A tryptophan in the target's C-terminal loop marked the site, alongside a methionine, some leucines and a helix rich in lysine and arginine. The target was a RelE/ParE family toxin of a type II toxin-antitoxin system from Actinomycetes, and the binder was a 120-residue nanobody.

Target sequence: MAWDVQMTKEVRKWLRQLSPGDLRRAERRLDQLATNGPELSMPHARQLDKNLYELRFTASNVEQRVTYTFEPERRVITLTQFRKQRQRETRHVQRAREVARDWHRQRAHFEQRGGKDPLDDTTRWRPKP

Starting nanobody: EVQLVESGGGLVQPGGSLRLSCTTSTSDFSFYDMGWYRQAPGKQRELVASIDTDGDTDYADSMKGRFTISRDNARNTVFLEMNNLTTEDTAVYYCNAFWIIPEKGIHLYWGQGTQVTVSS

Co-folded model of the target and the binder:
Amino acid sequence: MAWDVQMTKEVRKWLRQLSPGDLRRAERRLDQLATNGPELSMPHARQLDKNLYELRFTASNVEQRVTYTFEPERRVITLTQFRKQRQRETRHVQRAREVARDWHRQRAHFEQRGGKDPLDDTTRWRPKP
Amino acid sequence: EVQLVESGGGLVQPGGSLRLSCTTSTSDFSFYDMGWYRQAPGKQRELVASIDTDGDTDYADSMKGRFTISRDNARNTVFLEMNNLTTEDTAVYYCNAFWIIPEKGIHLYWGQGTQVTVSS
């Protein structure tokens, strides 16, 4: 059973800038995430913090990272994208933590009180059958 | 298949203005993120501006305040207003349309481009 992968506007924006070849590479990695969920590991994924992970691949000859977090009901939320840069890696990881915290807070608020569901602003990814 | 037709390019003096249009052949226009990219000779294609289905825009830093993207969903058209042009803006400008369809993958279409030349 596939995982429900949801892409934020940041990740969608990054995808639409890719060359056709790089786009297919990103699609394959997203398919692996949808298929394997939490079982996806090095070299394709790494855990960064409690319930915070990075998807790893090369595009445009540069190492790319897409961070993600899990929710109940087999849902995976992609959060941020960055290029791996040694002197900026800590900043990118800290931003990913903050984005993840804000996501979970907004989801909990929606589930308790209604209003705007953050999932309304995401795009679902599913592998082709 | 979505067809994209750019228009509005041409020759303009430095400091001048142009307005580019990109009209699509699809009745599904409102589902597409739209964007303008450019490619100068010998350079890689780069983002100029994009506008998503909610109307949120993004601009490359070098276009700060000079370029404006907008969309008209009723006319299936995206626009790029370019002001205060310099010779560094000379390039072929491309429109694209992007939509992720669940279980069908990524649908990305490019126009053929329109030449913008900024020269005295």

All structures and changes in binding described here were computed, not measured in the lab. Residues were numbered sequentially along each chain, not by an antibody scheme.

In the starting model, aspartates in the binder's CDR1 and CDR2 formed salt bridges with the target's Lys9, Arg12, Lys13 and Arg16. CDR3 lay against a more hydrophobic surface that included the target's Trp125. The starting design served as the running best until a variant displaced it.

The first variant combined I100T and L108Y in CDR3. Ile100 had packed against the target's Met7, Thr123 and Trp125, and Leu108 against its Leu23. The pair was predicted to weaken binding greatly. No reliable pose emerged, so new contacts could not be read. A smaller, polar threonine may have suited the methionine and tryptophan poorly, but its effect could not be separated from the tyrosine's.

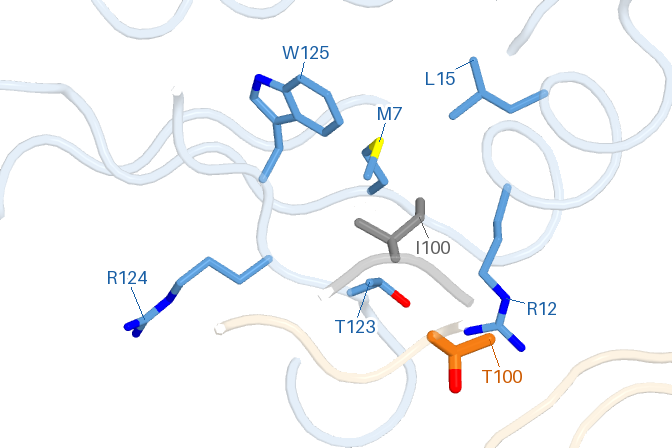
I100T, laid onto the earlier pose near the target's Met7, Thr123 and Trp125, with the old side chain gray, the new one orange and target residues blue. Throughout, dashed lines are the polar contacts of just the one model drawn; the description keeps to bonds found in a majority of the models.

D58E lengthened a CDR2 aspartate that had both packed against the target's Lys13 and formed a salt bridge with it. This variant probably bound the target worse, according to the prediction. Glu58 kept the salt bridge but lost the packing, which suggested that reach mattered here as well as charge.

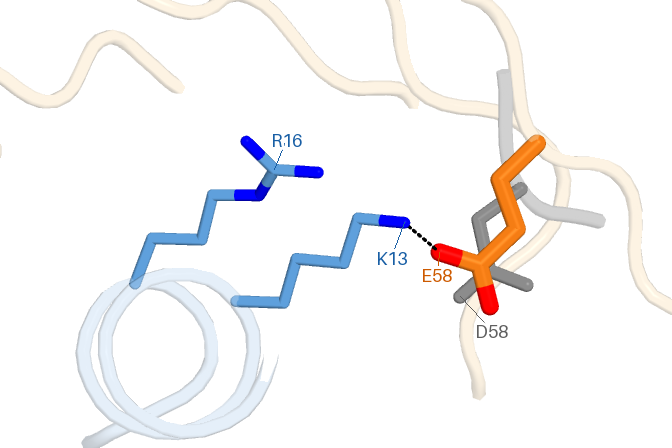
D58E beside the target's Lys13 and Arg16.

I100Y put an aromatic ring in place of the isoleucine that rested on the target's Met7, Thr123 and Trp125. Taken alone, this variant was predicted to bind far less tightly than the running best. It could not be placed with confidence. Tyrosine is longer and flatter than isoleucine and ends in a hydroxyl, so it may have fitted poorly where a compact aliphatic group had sat.

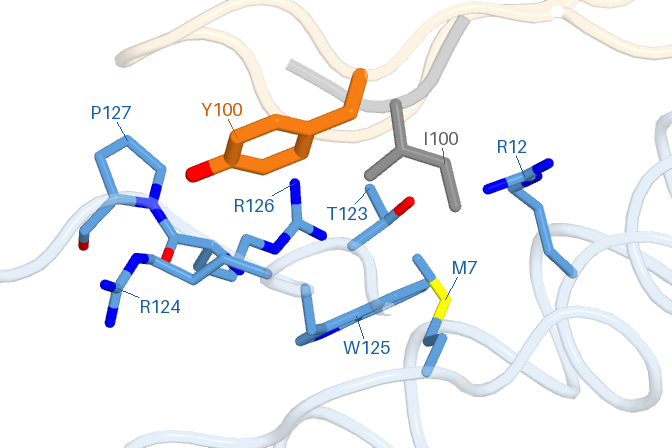
I100Y with the target's Met7, Thr123 and Trp125.

D58N and E103D came together. Asp58 had paired with the target's Lys13, and Glu103 in CDR3 had leaned on its Arg126. The modeling suggested that the pair, versus the running best, loosened binding severely. The resulting pose was too uncertain to interpret. Asparagine removed the charge needed for a salt bridge and aspartate shortened the reach toward Arg126, and either could have contributed.

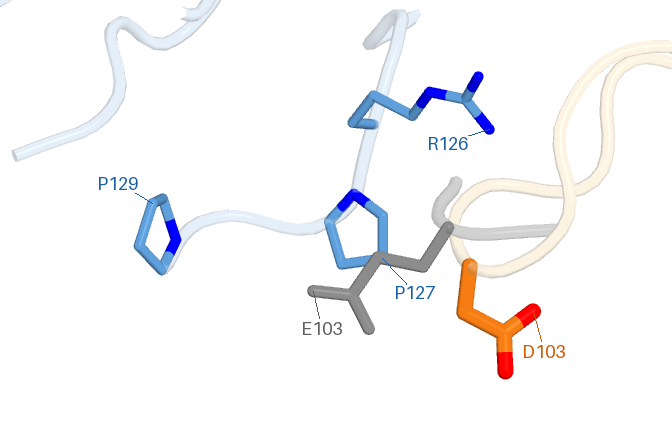
E103D near the target's Arg126, Pro127 and Pro129.

I106L exchanged one isomer for another in CDR3. Ile106 had packed against the target's Leu23, Glu27 and Trp125, and also made a backbone hydrogen bond to Glu27. The computed outcome for engagement of the target was a large loss. No trustworthy complex was found. With size and hydrophobicity essentially unchanged, shape was the likely cause: isoleucine branches nearer the backbone than leucine, which affects both packing and backbone conformation.

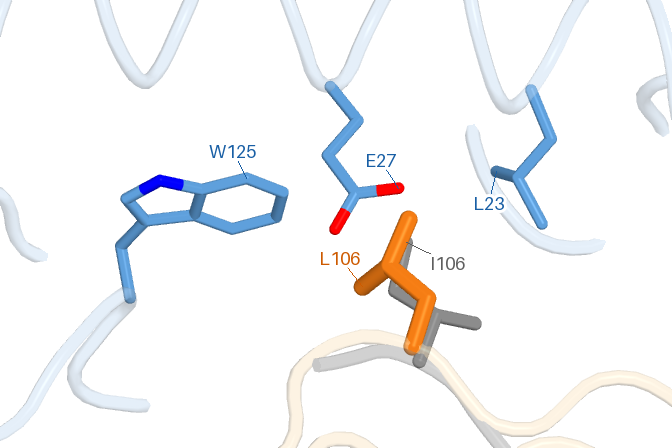
I106L among the target's Leu23, Glu27 and Trp125.

F98R was paired with I106V. Phe98 in CDR3 had lain across the target's Arg12, Leu15 and Arg16, and Ile106 against its Leu23, Glu27 and Trp125. What the pair did, basically, was reduce predicted binding sharply. The binder's position was left unresolved. Arginine would have brought positive charge next to the target's arginines, while valine would have filled less space than isoleucine. Both were plausible penalties, but neither was tested alone.

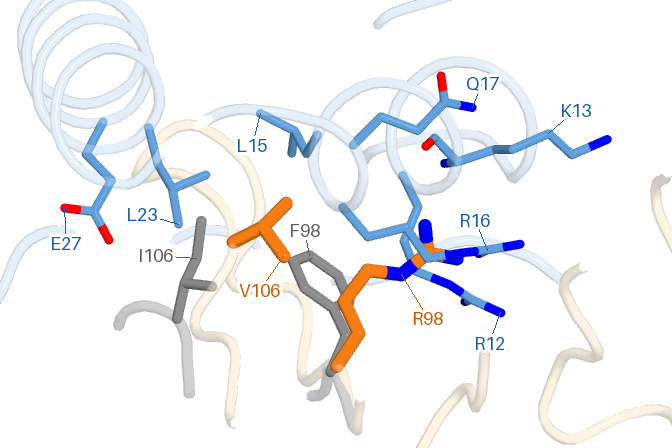
F98R and I106V, laid onto the earlier pose near the target's Arg12, Leu15, Arg16, Leu23 and Glu27.

T53V and L108F changed a CDR2 threonine that only grazed the target's Arg12 and the CDR3 leucine that packed on its Leu23. Together they weakened predicted binding by a wide margin. The model offered no dependable arrangement of the chains. Valine removed a hydroxyl near an arginine and phenylalanine added bulk, but the earlier contacts did not reveal which mattered.

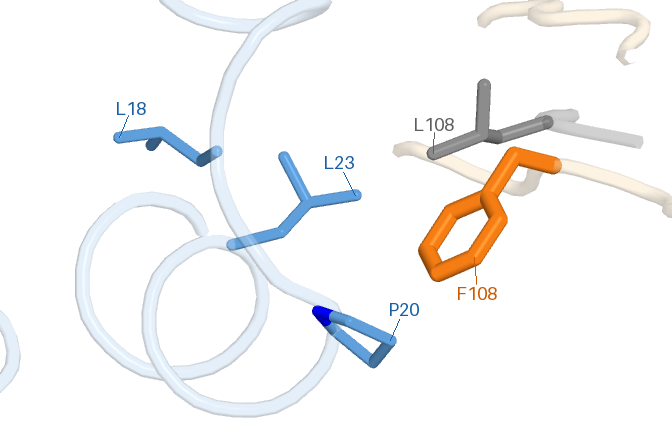
L108F near the target's Leu18, Pro20 and Leu23.

G105E added an acidic side chain to a CDR3 glycine that had brushed the target's Glu27 and Lys128. The variant probably bound much worse, by the model's estimate. Its pose remained uncertain. The new charge may have been repelled by Glu27, or this version of the loop may have needed the backbone freedom of glycine.

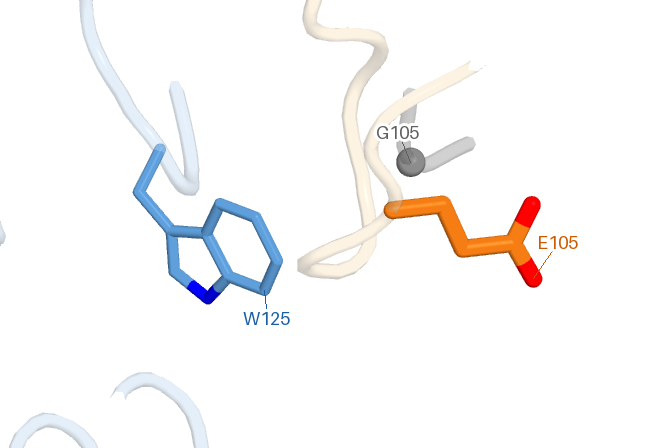
G105E near the target's Trp125.

I101V and K104G both fell in CDR3. Ile101 had made no steady contact with the target, and Lys104 had only skimmed its Lys128. This variant was expected to bind far more tightly than the running best. Val101 still made no lasting contact, while Gly104 lay lightly along the target's Arg126, Pro127 and Lys128. The binder's Gly105 gained a backbone-to-backbone hydrogen bond with Arg126, and Glu103 stopped packing on that arginine. A more flexible loop with less positive charge may have settled more easily against this basic stretch, although neither substitution was isolated. Both were carried forward in the new running best.

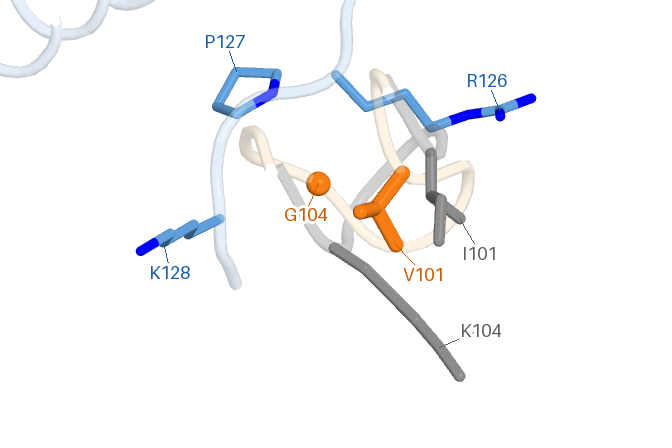
K104G and I101V with the target's Arg126, Pro127 and Lys128.

D56Y came with F98D. Asp56 in CDR2 had formed a salt bridge with the target's Lys9, and Phe98 had covered its Arg12, Leu15 and Arg16. The calculation suggested that these substitutions, versus the running best, loosened binding drastically. No convincing pose resulted. Aspartate might seem a natural partner for arginines, but it could not supply a broad surface for the leucine and the arginines' aliphatic stems. Losing the charge at position 56 could equally have been responsible.

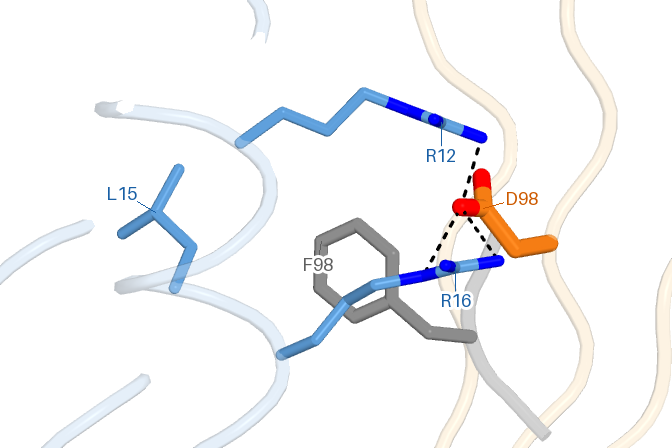
F98D facing the target's Arg12, Leu15 and Arg16.

G104A and I106H altered the glycine beside the target's Arg126, Pro127 and Lys128 and the isoleucine against its Leu23, Glu27 and Trp125. The predicted outcome for engagement was a heavy loss. The complex could not be modeled reliably. A flat, polar histidine seemed a poor match where even leucine had been costly, though alanine may also have stiffened the loop.

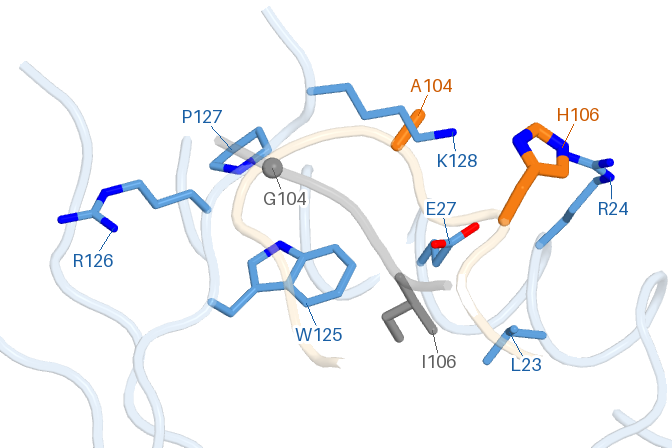
I106H and G104A, laid onto the earlier pose near the target's Leu23, Glu27, Trp125 and Arg126.

I100R replaced an isoleucine that, in the running best, packed against the target's Arg12 as well as Met7, Thr123 and Trp125. What I100R did in the prediction was reduce binding steeply. No settled pose was obtained. A long cation was probably ill suited to a partly hydrophobic patch bordered by arginine. Like the tyrosine result, this pointed to a preference for a compact nonpolar side chain.

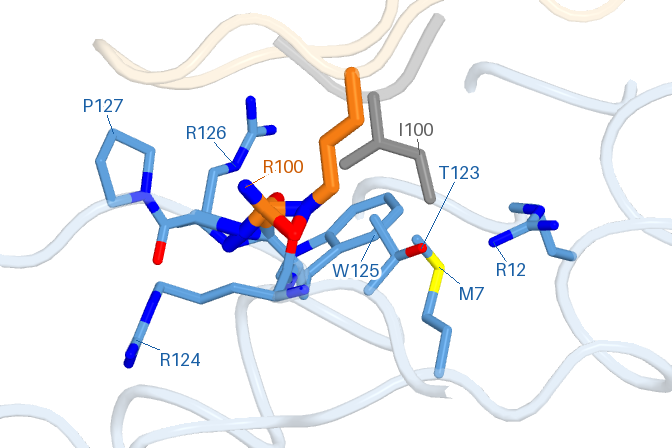
I100R with the target's Met7, Arg12, Thr123 and Trp125.

D28L and G104R changed a CDR1 aspartate with no steady target contact and the glycine alongside the target's Arg126 to Lys128. The combination was computed to weaken binding greatly. It yielded no credible placement of the binder. Arginine returned positive charge to a spot facing basic residues, a possible explanation, but an indirect effect of D28L could not be excluded.

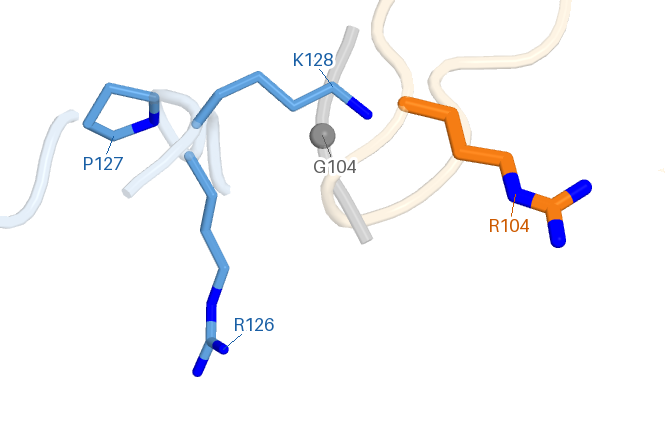
G104R beside the target's Arg126, Pro127 and Lys128.

G105M was combined with L108W. Gly105 had hydrogen-bonded to the backbone of the target's Arg126, and Leu108 had packed on its Leu23. The variant probably bound about equally, as modeled, and the running best stayed in place. Trp108 spread over the target's Ser19, Pro20 and Leu23, while Met105 made no steady contact. Elsewhere, the binder's Tyr37 left the target's Gln17, Asn96 lost a hydrogen bond to the backbone of Arg16, and Ile106 lost its backbone bond to Glu27. The wider packing may have offset these losses. Evidently, position 108 could accept an aromatic ring and position 105 a side chain, at least in this combination.

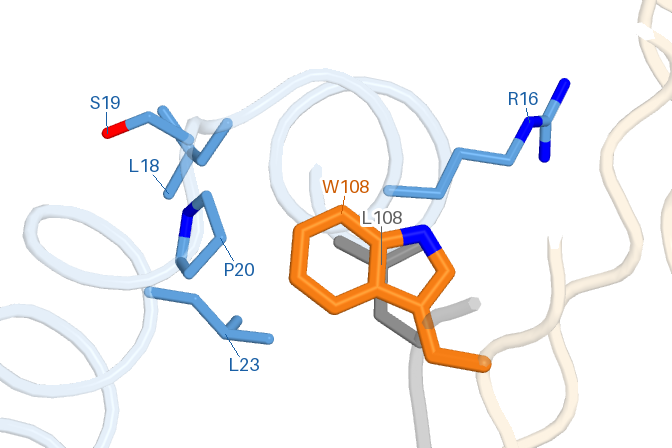
L108W with the target's Ser19, Pro20 and Leu23.

F31N and G104I changed a CDR1 phenylalanine without steady target contact and the glycine that skirted the target's Arg126 to Lys128. On the prediction, this variant may well have bound less tightly than the running best. Asn31 also made no steady contact. Ile104 formed a backbone hydrogen bond to Arg126, but the one from Gly105 disappeared. A branched residue may have shifted the loop into a less favorable alignment, though the share due to F31N was unknown.

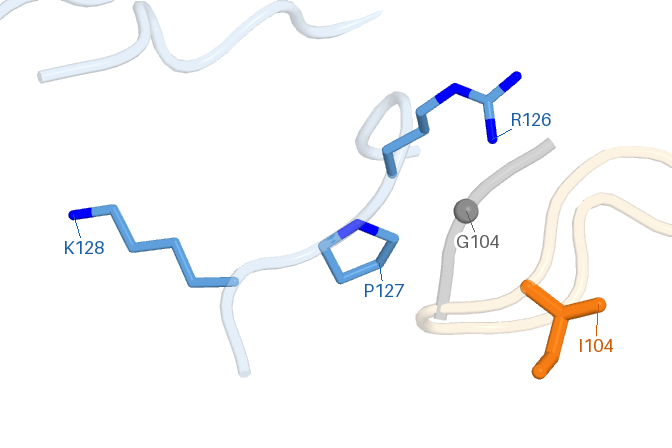
G104I next to the target's Arg126, Pro127 and Lys128.

D52T removed the charge from a CDR2 aspartate that had formed a salt bridge with the target's Lys9. The modeled complex suggested that D52T, versus the running best, tightened binding. Thr52 had no steady target contact. The binder's Asp33 also lost its salt bridge to the target's Arg12 and its packing on Arg16, and Ser50 lost a hydrogen bond to Arg16. These contacts did not explain the gain. D52T was carried forward in the new running best.

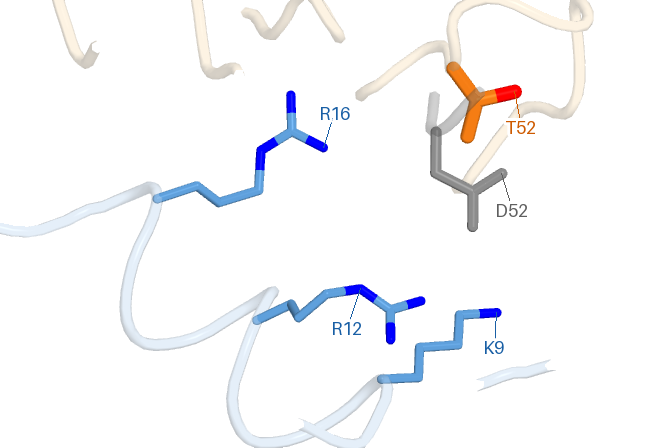
D52T near the target's Lys9, Arg12 and Arg16.

F31K and G104K placed lysines at the noncontacting CDR1 phenylalanine and at the glycine that lightly touched the target's Arg126 to Pro129. The modeled outcome for engagement was a large loss. Lys31 made no steady contact, and Lys104 only grazed Lys128. The binder's Phe98, Ile100 and Glu103 gained packing on the target's Arg12, Trp125 and Arg126, respectively, but the backbone hydrogen bonds from Pro102 and Gly105 to Arg126 were lost. This largely reversed the loop changes seen when Gly104 was introduced, supporting a role for that glycine. Added positive charge at position 31 may also have counted.

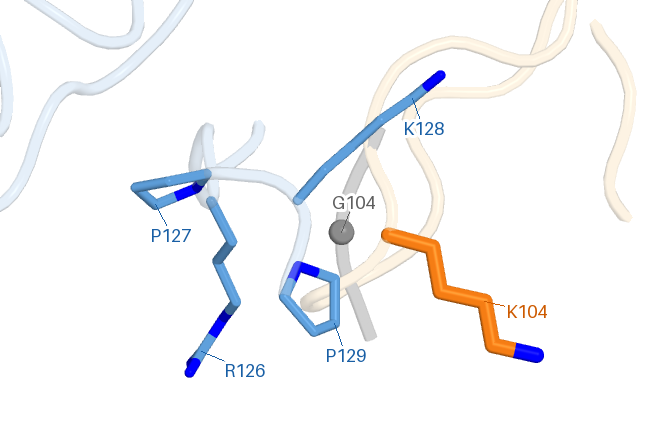
G104K alongside the target's Arg126, Pro127, Lys128 and Pro129.

S50G and T52D both lay in CDR2, where Ser50 now touched the target's Arg16 only lightly and Thr52 had no steady partner. What they did, basically, was boost predicted binding. The pose shifted, with Gly50 still just brushing Arg16 and Asp52 again pairing with Lys9. The binder's Asp33 regained its salt bridge to Arg12 and its packing on Arg16. Tyr37 traded packing on the target's Gln17 for a hydrogen bond to the backbone of Arg16, replacing the one from Asn96, and Asp58 lost its salt bridge to Lys13. Because Asp52 was restored, this variant differed only by S50G from the I101V/K104G design, which it surpassed. Removing the serine side chain may have given the acidic residues room to settle around the helix. This variant became the running best.

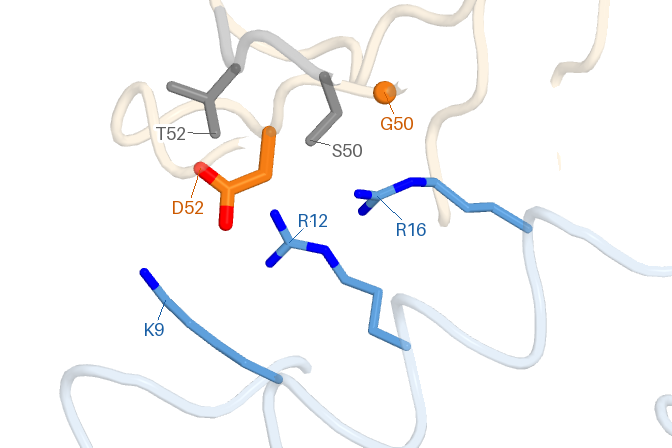
T52D and S50G with the target's Lys9, Arg12 and Arg16.

That design was the best overall. It carried S50G, I101V and K104G, had a confidently modeled interface, and was predicted to bind far better than the start.

Final nanobody: EVQLVESGGGLVQPGGSLRLSCTTSTSDFSFYDMGWYRQAPGKQRELVAGIDTDGDTDYADSMKGRFTISRDNARNTVFLEMNNLTTEDTAVYYCNAFWIVPEGGIHLYWGQGTQVTVSS

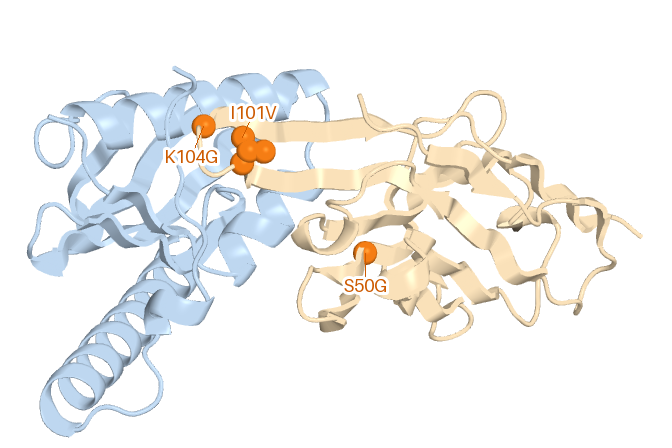
The whole final complex, with the target pale blue, the binder pale orange and the side chains that differ from the start as orange spheres.

Against the target's basic helix, the predictions favored short acidic side chains. The binder's Asp33 paired with Arg12 and Arg16, and Asp52, Asp54 and Asp56 with Lys9, although Asp54 also sat near the like-charged Asp121 of the target. Asp58 packed on Lys13, paired with Arg16 and hydrogen-bonded to Gln17, and it was preferred to glutamate. Not every salt bridge was essential, since threonine outperformed aspartate at position 52 while Ser50 was present. Glycine at 50 with aspartate at 52 did better still. Around these, the binder's Thr53 hydrogen-bonded to Arg12, Tyr37 bonded to the backbone of Arg16, and Leu47 packed on Gln17.

In CDR3, the predictions favored isoleucine at both 100 and 106, flanking the target's Trp125. Ile100 also met Met7, Arg12 and Thr123, while Ile106 met Leu23 and Glu27. Phe98 provided an aromatic surface for Leu15 and Arg16, though it was never changed alone. Glycines at 104 and 105 appeared to help the binder's backbone approach Arg126. The clearest things to avoid were tyrosine or arginine at 100, even a change as mild as leucine at 106, and glutamate at 105. On the weaker evidence of paired substitutions, the predictions also disfavored charge at 98 and bulky or basic side chains at 104.